Engineer: This site mixes an exposed hydrophobic helical surface with charged side chains and a flexible-looking tail. How does a nanobody cover the greasy part while satisfying the polar groups around it? The target is a winged helix-turn helix domain-containing protein from Eubacteriales.

Target sequence: MRKKTIDTIPVLSESMKTILSSFSKSRSLPASLVKRSKIILLSSQGFSNQIVATKIGLHYNHVATWRNRFLQALPSLRDIESGTPDKLEEEIRLLLSDRKRSGASPTFTPEQIIRIIDLACKNPCDFGYEASHWSLSLLVTEIKKQGIADRISEKSVSRFLKMR

Starting nanobody: QLQLVESGGGLVQPGGSLRLSCEASGFTVRTSNMAWYRQAPGKQRELVAFIYSDGEPLYADSVKGRFTISRDNAKNTVYLQMNSLRPEDTAIYYCAKIEFRGGKLQPDYWGKGTPVTVSS

Computed backbone of the complex, before any changes:
């Protein structure tokens, strides 16, 4: 099977370009944020992850990680830009920063959510636990083990089950 | 006493359509999470469609775009519109009420099921 891997180009608005360019030239922001902003700008020009890595002097895995993270956030950033544009810069800054916890809450597909609901309706003992009912922490453990999601918070599970 | 009565199953040719109904009594569909499951011979029961009490639907990938869950709150009834049916949709279809309140996670009640056969 011939499979061509093409690095997806993040399509940036003029406001996003301006913000990222400012970050990339900053002397006061953390060096990691400056480099991550450069990753996104070069990626938006159509360069591959390998070429971006060479230009910046980073390992291509780091380039791929940040390019993909930004791509996944683009729909949310576009919503912010159209609704509350004065918050766009802060959201991009937070996206590219090291947070006290990794990343913003992931977006989950309807298929993932229905699989989580189905799992929650089953008995924990069928999965080898000695519990008589699910706790949120146990459910998160099994969700990851089943491969339904790589990362998920107890808050997200609680939201999908409409729990208080 | 809670009851769920499924109807509308039958024999249909591939590409055909059926509409399943689930009439609920003893509780209000409008304030409940409702689901359709199916079980083919020799297979585990699988969740195919779910509707939150606020009306938001979810579908398994195997039926997305072909099946539609809906409800009629005035008739206290949940529907599953099944279009473009395939032989692999052959199963007994079950309606279920799903309760997550009180920190307990369990399917509360199942109907008796309505059989659907998709065959040429």
């Amino acid at each position: 099977m011939r499979k061509k891997t093409i690095d997806t180009i993040p399509v940036l608005s003029e406001s996003m370009k301006t913000i990222l360019s400012s970050f990339s030239k900053s002397r006061s922001l953390p060096a990691s944020l400056v480099k991550r902003s450069k990753i996104i700008l070069l990626s938006s020009q159509g360069f591959s992850n390998q070429i971006v890595a060479t230009k910046i002097g980073l390992h291509y895995n780091h380039v791929a990680t940040w390019r993909n993270r930004f791509l996944q956030a683009l729909p949310s950033l576009r919503d912010i830009e159209s609704g509350t544009p004065d918050k766009l810069e802060e959201e991009i800054r937070l996206l590219l920063s090291d947070r006290k916890r990794s990343g913003a809450s992931p977006t989950f597909t309807p298929e993932q959510i229905i699989r989580i609901i189905d799992l929650a309706c089953k008995n924990p003992c069928d999965f080898g636990y000695e519990a008589s009912h699910w706790s949120l922490s146990l459910l998160v453990t099994e969700i990851k083990k089943q491969g339904i999601a790589d990362r998920i918070s107890e808050k997200s599970v609680s939201r999908f089950l409409k729990m208080r | 006493q809670l009851q769920l009565v499924e109807s509308g199953g039958g024999l249909v040719q591939p590409g055909g359509s059926l509409r399943l109904s689930c009439e609920a009594s003893g509780f209000t569909v409008r304030t409940s999470n409702m689901a359709w499951y199916r079980q083919a011979p020799g297979k585990q029961r699988e969740l195919v469609a779910f509707i939150y009490s606020d009306g938001e639907p979810l579908y398994a990938d195997s039926v997305k775009g072909r099946f539609t869950i809906s409800r009629d709150n005035a008739k206290n009834t949940v529907y599953l519109q099944m279009n473009s049916l395939r032989p692999e949709d052959t199963a007994i279809y079950y309606c279920a009420k799903i309760e997550f309140r009180g920190g307990k996670l369990q399917p509360d009640y199942w109907g008796k099921g309505t059989p659907v056969t998709v065959s040429s």

Analyst: Every structure here, and every rise or fall in binding, comes from computation and has no experimental confirmation. Numbering is sequential along each chain, without an antibody numbering scheme.

Engineer: All changes are in the binder. What about Lys104 to Arg in CDR3, where the lysine has no stable target contact?

Analyst: Computed binding is about the same, so the parent sequence stays. The arginine reaches target His133, with no evident benefit.

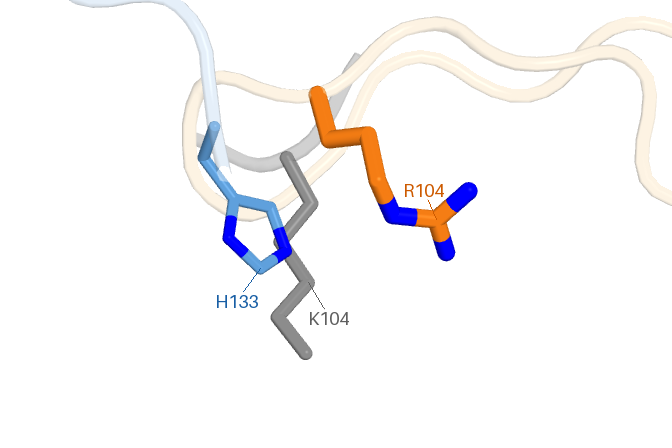
Lys104 to Arg near target His133, with the old side chain gray, the new one orange and target residues blue. In every panel, a dashed line is a polar contact in that particular model; a bond that most other predictions lack is treated as absent in the text.

Engineer: And Gly103 to His? This CDR3 glycine only grazes target Trp134.

Analyst: The calculation has no real preference, and glycine stays. The histidine lies against target His133 and adds a backbone hydrogen bond, so extra contacts alone need not help.

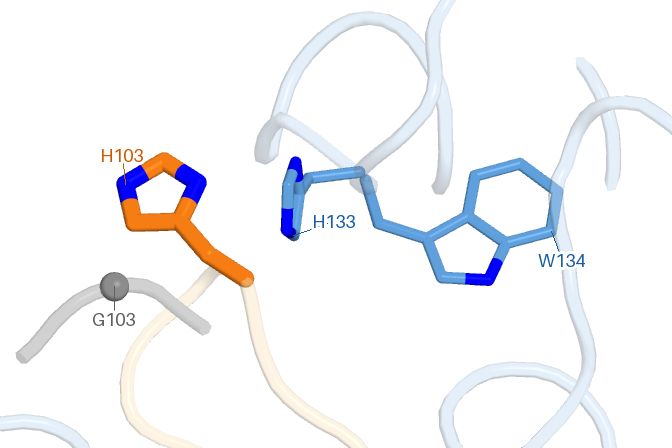
Gly103 to His near target His133 and Trp134, with the old binder overlaid on the new pose.

Engineer: Take Asp54 to Glu with Leu105 to Arg. Asp54, in CDR2, forms a salt bridge with target Lys162, while Leu105, in CDR3, has no lasting contact.

Analyst: Computed binding goes down. The binder sits differently, with Glu54 paired to target Arg115 and Arg105 finding no steady partner. Neither change can be blamed separately.

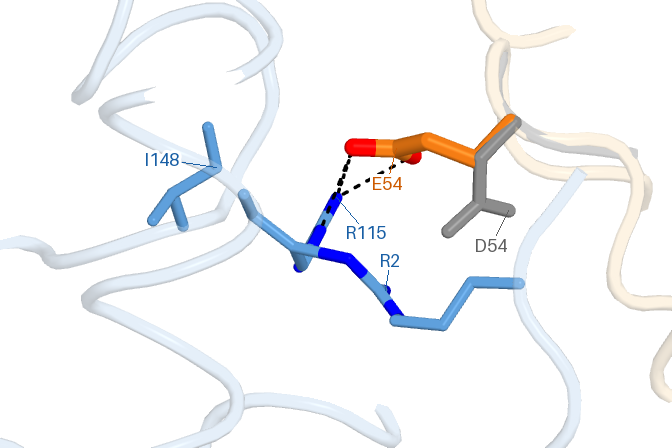
Asp54 to Glu with target Arg2, Arg115 and Ile148, the old binder overlaid on the new pose.

Engineer: Phe100 in CDR3 rests on target Ile117 and Leu161. What does Phe100 to Val do?

Analyst: It is strongly disfavored by the calculation, and no reliable pose emerges. Valine is probably too short to cover the hydrophobic surface under the ring.

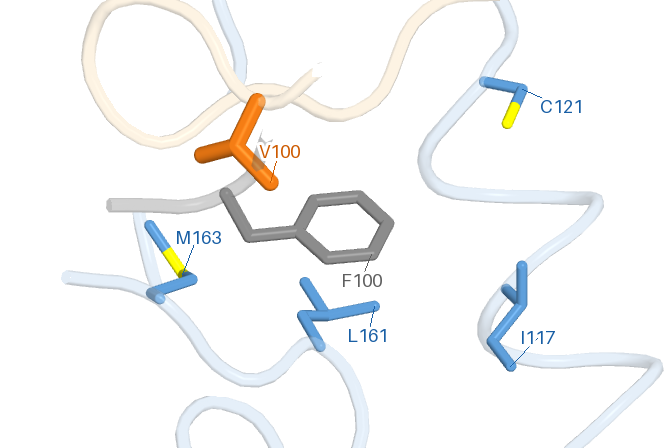
Phe100 to Val with target Ile117, Cys121, Leu161 and Met163.

Engineer: How about Pro57 to Thr in CDR2 with Pro107 to Val in CDR3? Neither proline consistently touches the target.

Analyst: This mutant is disfavored. Val107 meets target Cys121, while Thr57 makes no steady contact. The contacts do not explain the decline.

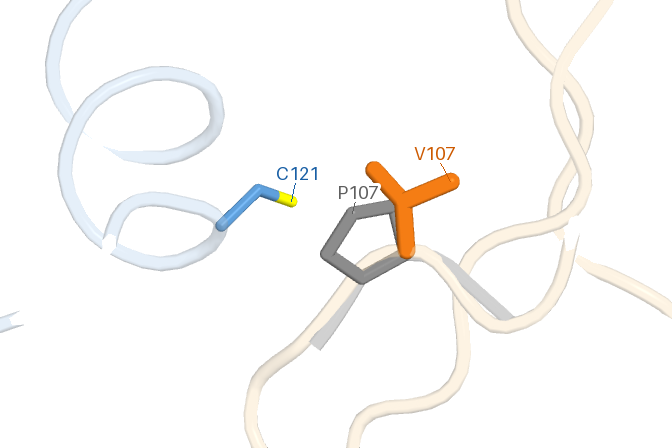
Pro107 to Val beside target Cys121.

Engineer: Phe100 to Tyr puts a hydroxyl on the ring that touches target Ile117 and Leu161. What happens?

Analyst: Computed binding falls, and the pose is uncertain. A plausible cause is the cost of placing a polar group against hydrophobic side chains.

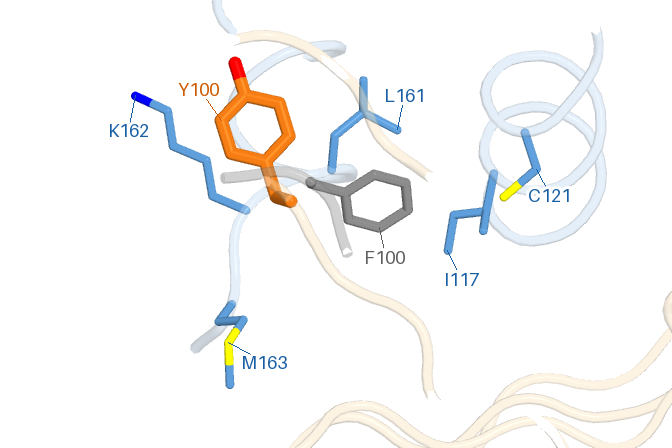
Phe100 to Tyr with target Ile117, Cys121, Leu161, Lys162 and Met163.

Engineer: What about Leu105 to Met, where the leucine lacks a steady partner?

Analyst: Computed binding hardly moves, and the parent sequence stands. Methionine touches target Cys121, but it resembles leucine in size and may change little else.

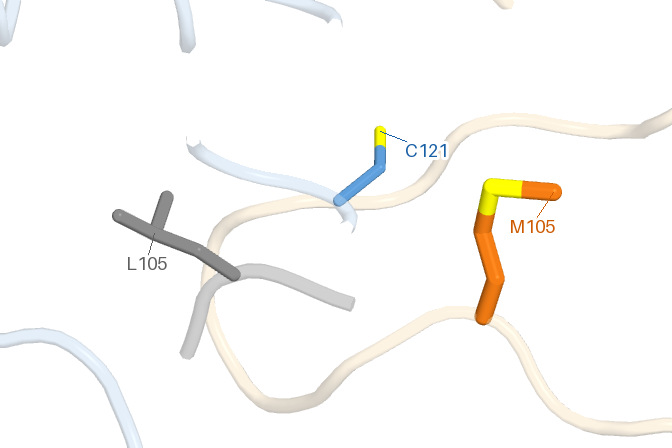
Leu105 to Met beside target Cys121, with the old binder overlaid on the new pose.

Engineer: And Leu105 to Ala, at that same unengaged leucine?

Analyst: Computed binding goes up, making this the parent sequence. The pose shifts, and Ala105 settles against target Ala120 and Cys121. Binder Asn33 meets target Met163, while binder Tyr52 leans on target Arg164 and binder Ser53 hydrogen-bonds to that arginine's backbone. Binder Tyr52 and Asp54 give up target Lys162. The small side chain probably lets CDR3 sit closer.

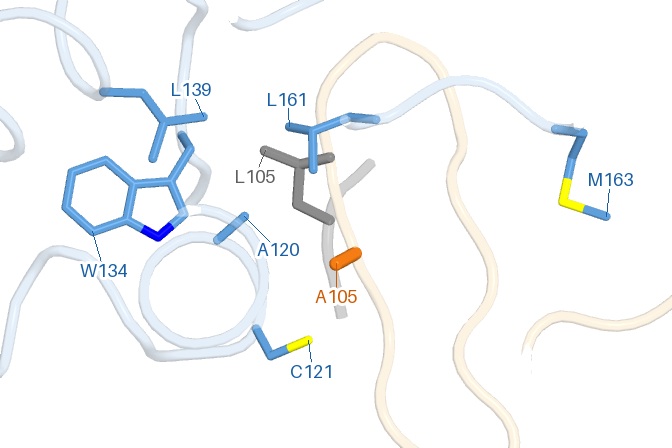
Leu105 to Ala with target Ala120, Cys121, Trp134, Leu139, Leu161 and Met163.

Engineer: Ser32 in CDR1 just brushes target Met163. How does Ser32 to Asp fare?

Analyst: The calculation disfavors it. Aspartate finds no stable partner. Binder Phe100 gains target Met163, but binder Tyr52, Asp54 and Glu56 lose contacts with target Arg164, including a salt bridge. The added charge may unsettle the tail's placement.

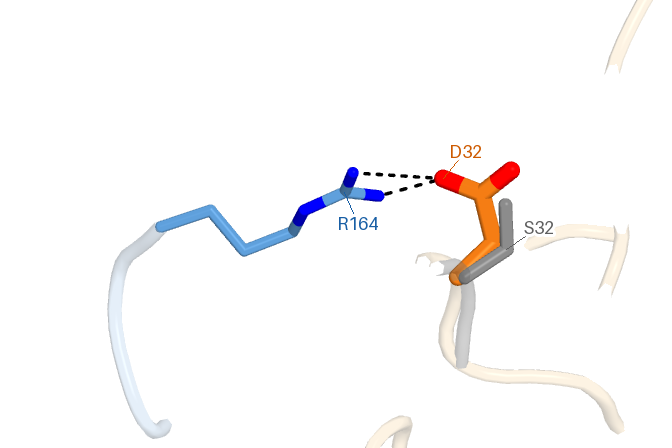
Ser32 to Asp with target Arg164, the old binder overlaid on the new pose.

Engineer: What of Ala105 to Trp, where the alanine touches target Ala120 and Cys121?

Analyst: Computed binding drops sharply. Of those two, tryptophan keeps only Ala120. Binder Asp61 gains a backbone hydrogen bond to target Glu111, but packing on target Met163 and Arg164 is lost. Bulk here likely prevents the close seating that alanine allows.

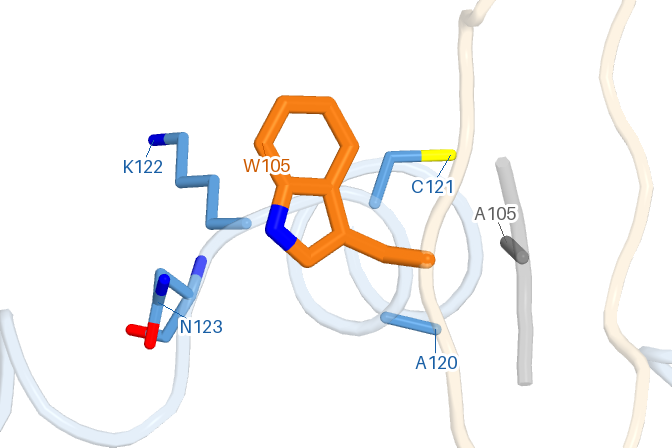
Ala105 to Trp with target Ala120, Cys121, Lys122 and Asn123.

Engineer: Consider Ser53 to Pro with Lys104 to Arg. The CDR2 serine hydrogen-bonds to the backbone of target Arg164, and the lysine now touches target His133.

Analyst: The pair is favored by the calculation, and both enter the parent sequence. Pro53 rests against target Arg164, and Arg104 both touches and hydrogen-bonds to target His133, while binder Asn33 loses target Met163. Proline may stiffen CDR2, and arginine may anchor CDR3. Arg104 alone is neutral in the starting design, and the credit here cannot be divided.

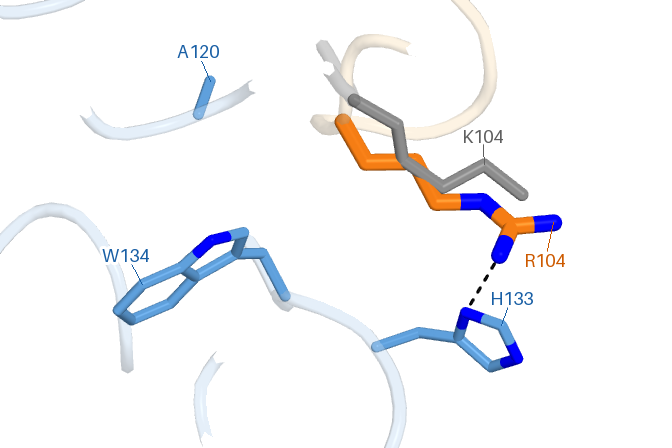
Lys104 to Arg with target Ala120, His133 and Trp134.

Engineer: And Leu58 to Val with Arg104 to Ser? The CDR2 leucine covers target Pro110, Ile113 and Ile114, and the arginine holds target His133.

Analyst: Computed binding goes down steeply, with no dependable pose. Shorter side chains could sacrifice both hydrophobic coverage and the hydrogen bond, though either loss might dominate.

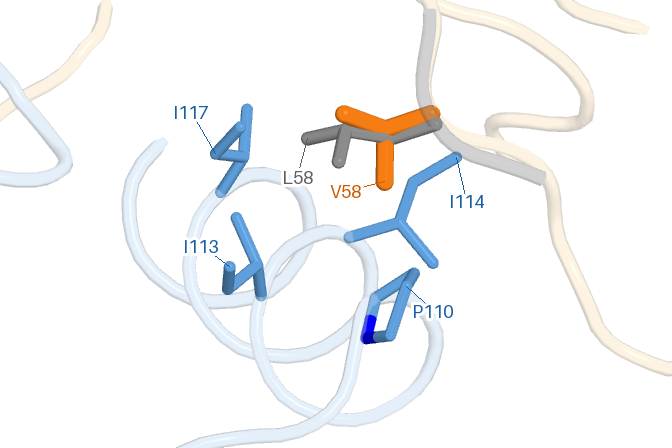
Leu58 to Val with target Pro110, Ile113, Ile114 and Ile117.

Engineer: What about Pro107 to Val alone? In this parent sequence the proline contacts target Cys121.

Analyst: The calculation favors it, and it is carried forward. Valine keeps that contact, binder Ala105 releases target Cys121, and binder Asn33 and Phe100 gain target Met163. Valine may let CDR3 settle differently. The disfavored mutant containing it also has Thr57 and a different parent sequence, so context may matter.

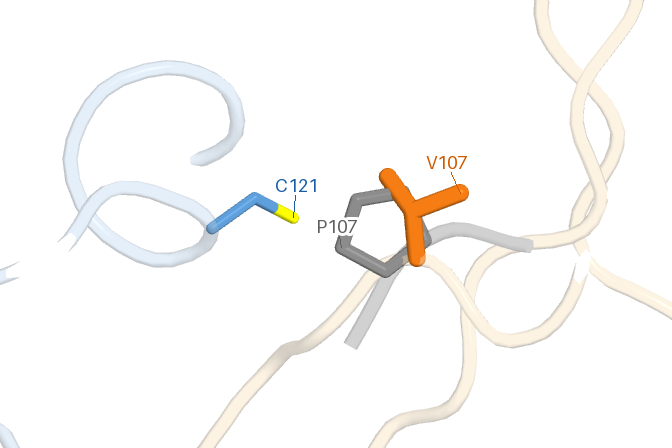
Pro107 to Val next to target Cys121.

Engineer: Tyr52 in CDR2 hydrogen-bonds to the backbone of target Phe160 and lies against target Arg164. What does Tyr52 to Arg give?

Analyst: A large fall in computed binding. Arg52 hydrogen-bonds to the backbones of target Phe160 and Lys162, and the framework gains backbone hydrogen bonds to target Asp118 and Glu111. However, binder Asn33 loses target Met163, and binder Pro53 and Asp54 lose contacts with target Arg164. Replacing the ring with a positive charge probably displaces that arginine.

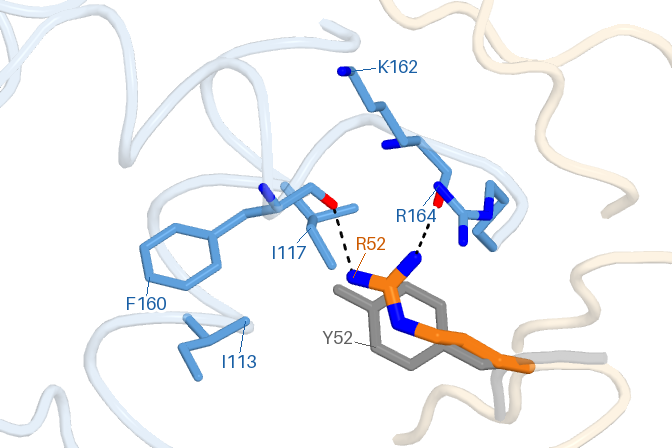
Tyr52 to Arg with target Ile113, Ile117, Phe160, Lys162 and Arg164.

Engineer: How does Phe100 to Tyr fare now that the ring touches target Ile117, Leu161, Lys162 and Met163?

Analyst: It is disfavored here too. Tyrosine retains only target Leu161 and Lys162, and binder Asn33 loses target Met163. The hydroxyl again seems poorly suited to this patch.

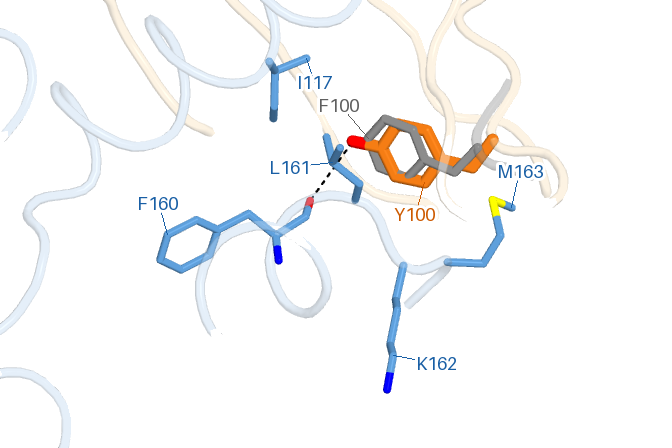
Phe100 to Tyr with target Ile117, Phe160, Leu161, Lys162 and Met163.

Engineer: And Glu56 to Thr? This CDR2 glutamate forms a salt bridge with target Arg164.

Analyst: Computed binding is essentially level, so glutamate stays. Threonine only skims the arginine. The bridge may be dispensable because binder Asp54 also pairs with that residue in the parent sequence.

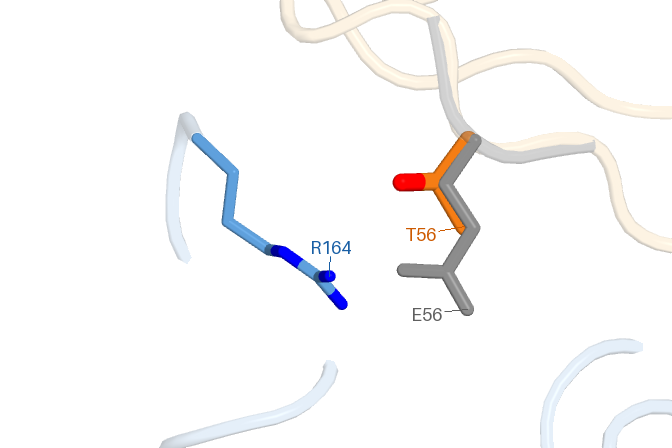
Glu56 to Thr beside target Arg164.

Engineer: Which design comes out best overall?

Analyst: The one carrying Ser53 to Pro, Lys104 to Arg, Leu105 to Ala and Pro107 to Val. Its computed binding is far above the starting design's, and its interface is confidently predicted.

Final sequence: QLQLVESGGGLVQPGGSLRLSCEASGFTVRTSNMAWYRQAPGKQRELVAFIYPDGEPLYADSVKGRFTISRDNAKNTVYLQMNSLRPEDTAIYYCAKIEFRGGRAQVDYWGKGTPVTVSS

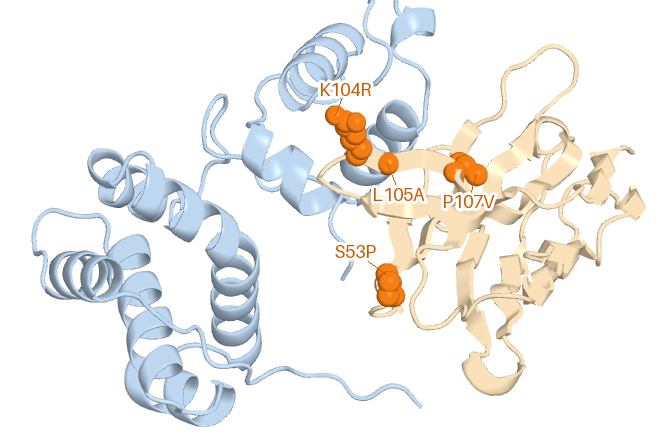
The whole final complex, with the target pale blue, the binder pale orange and side chains that differ from the start as orange spheres.

Engineer: So what does this target want from a binder?

Analyst: The predictions favor hydrophobic coverage of the target helix from Pro110 to Cys121, supplied by binder Leu47, Phe50, Leu58, Ile98 and Phe100. Beside target Ala120 and Cys121, they favor a small residue at binder position 105 and, in that setting, valine at 107.

Toward the target's tail, they favor aromatic Tyr52 on the binder, hydrogen-bonded to the backbone of target Phe160, with binder Pro53 and acidic Asp54 against target Arg164. Binder Arg104 supplies a hydrogen bond to target His133, though it and Pro53 are favored only as a pair.

The calculation argues against bulk at binder position 105, a smaller or more polar residue at 100, arginine at 52 and aspartate at 32. It also disfavors shortening 58 and 104 together. New hydrogen bonds do not appear to compensate when contacts with the target's tail are lost.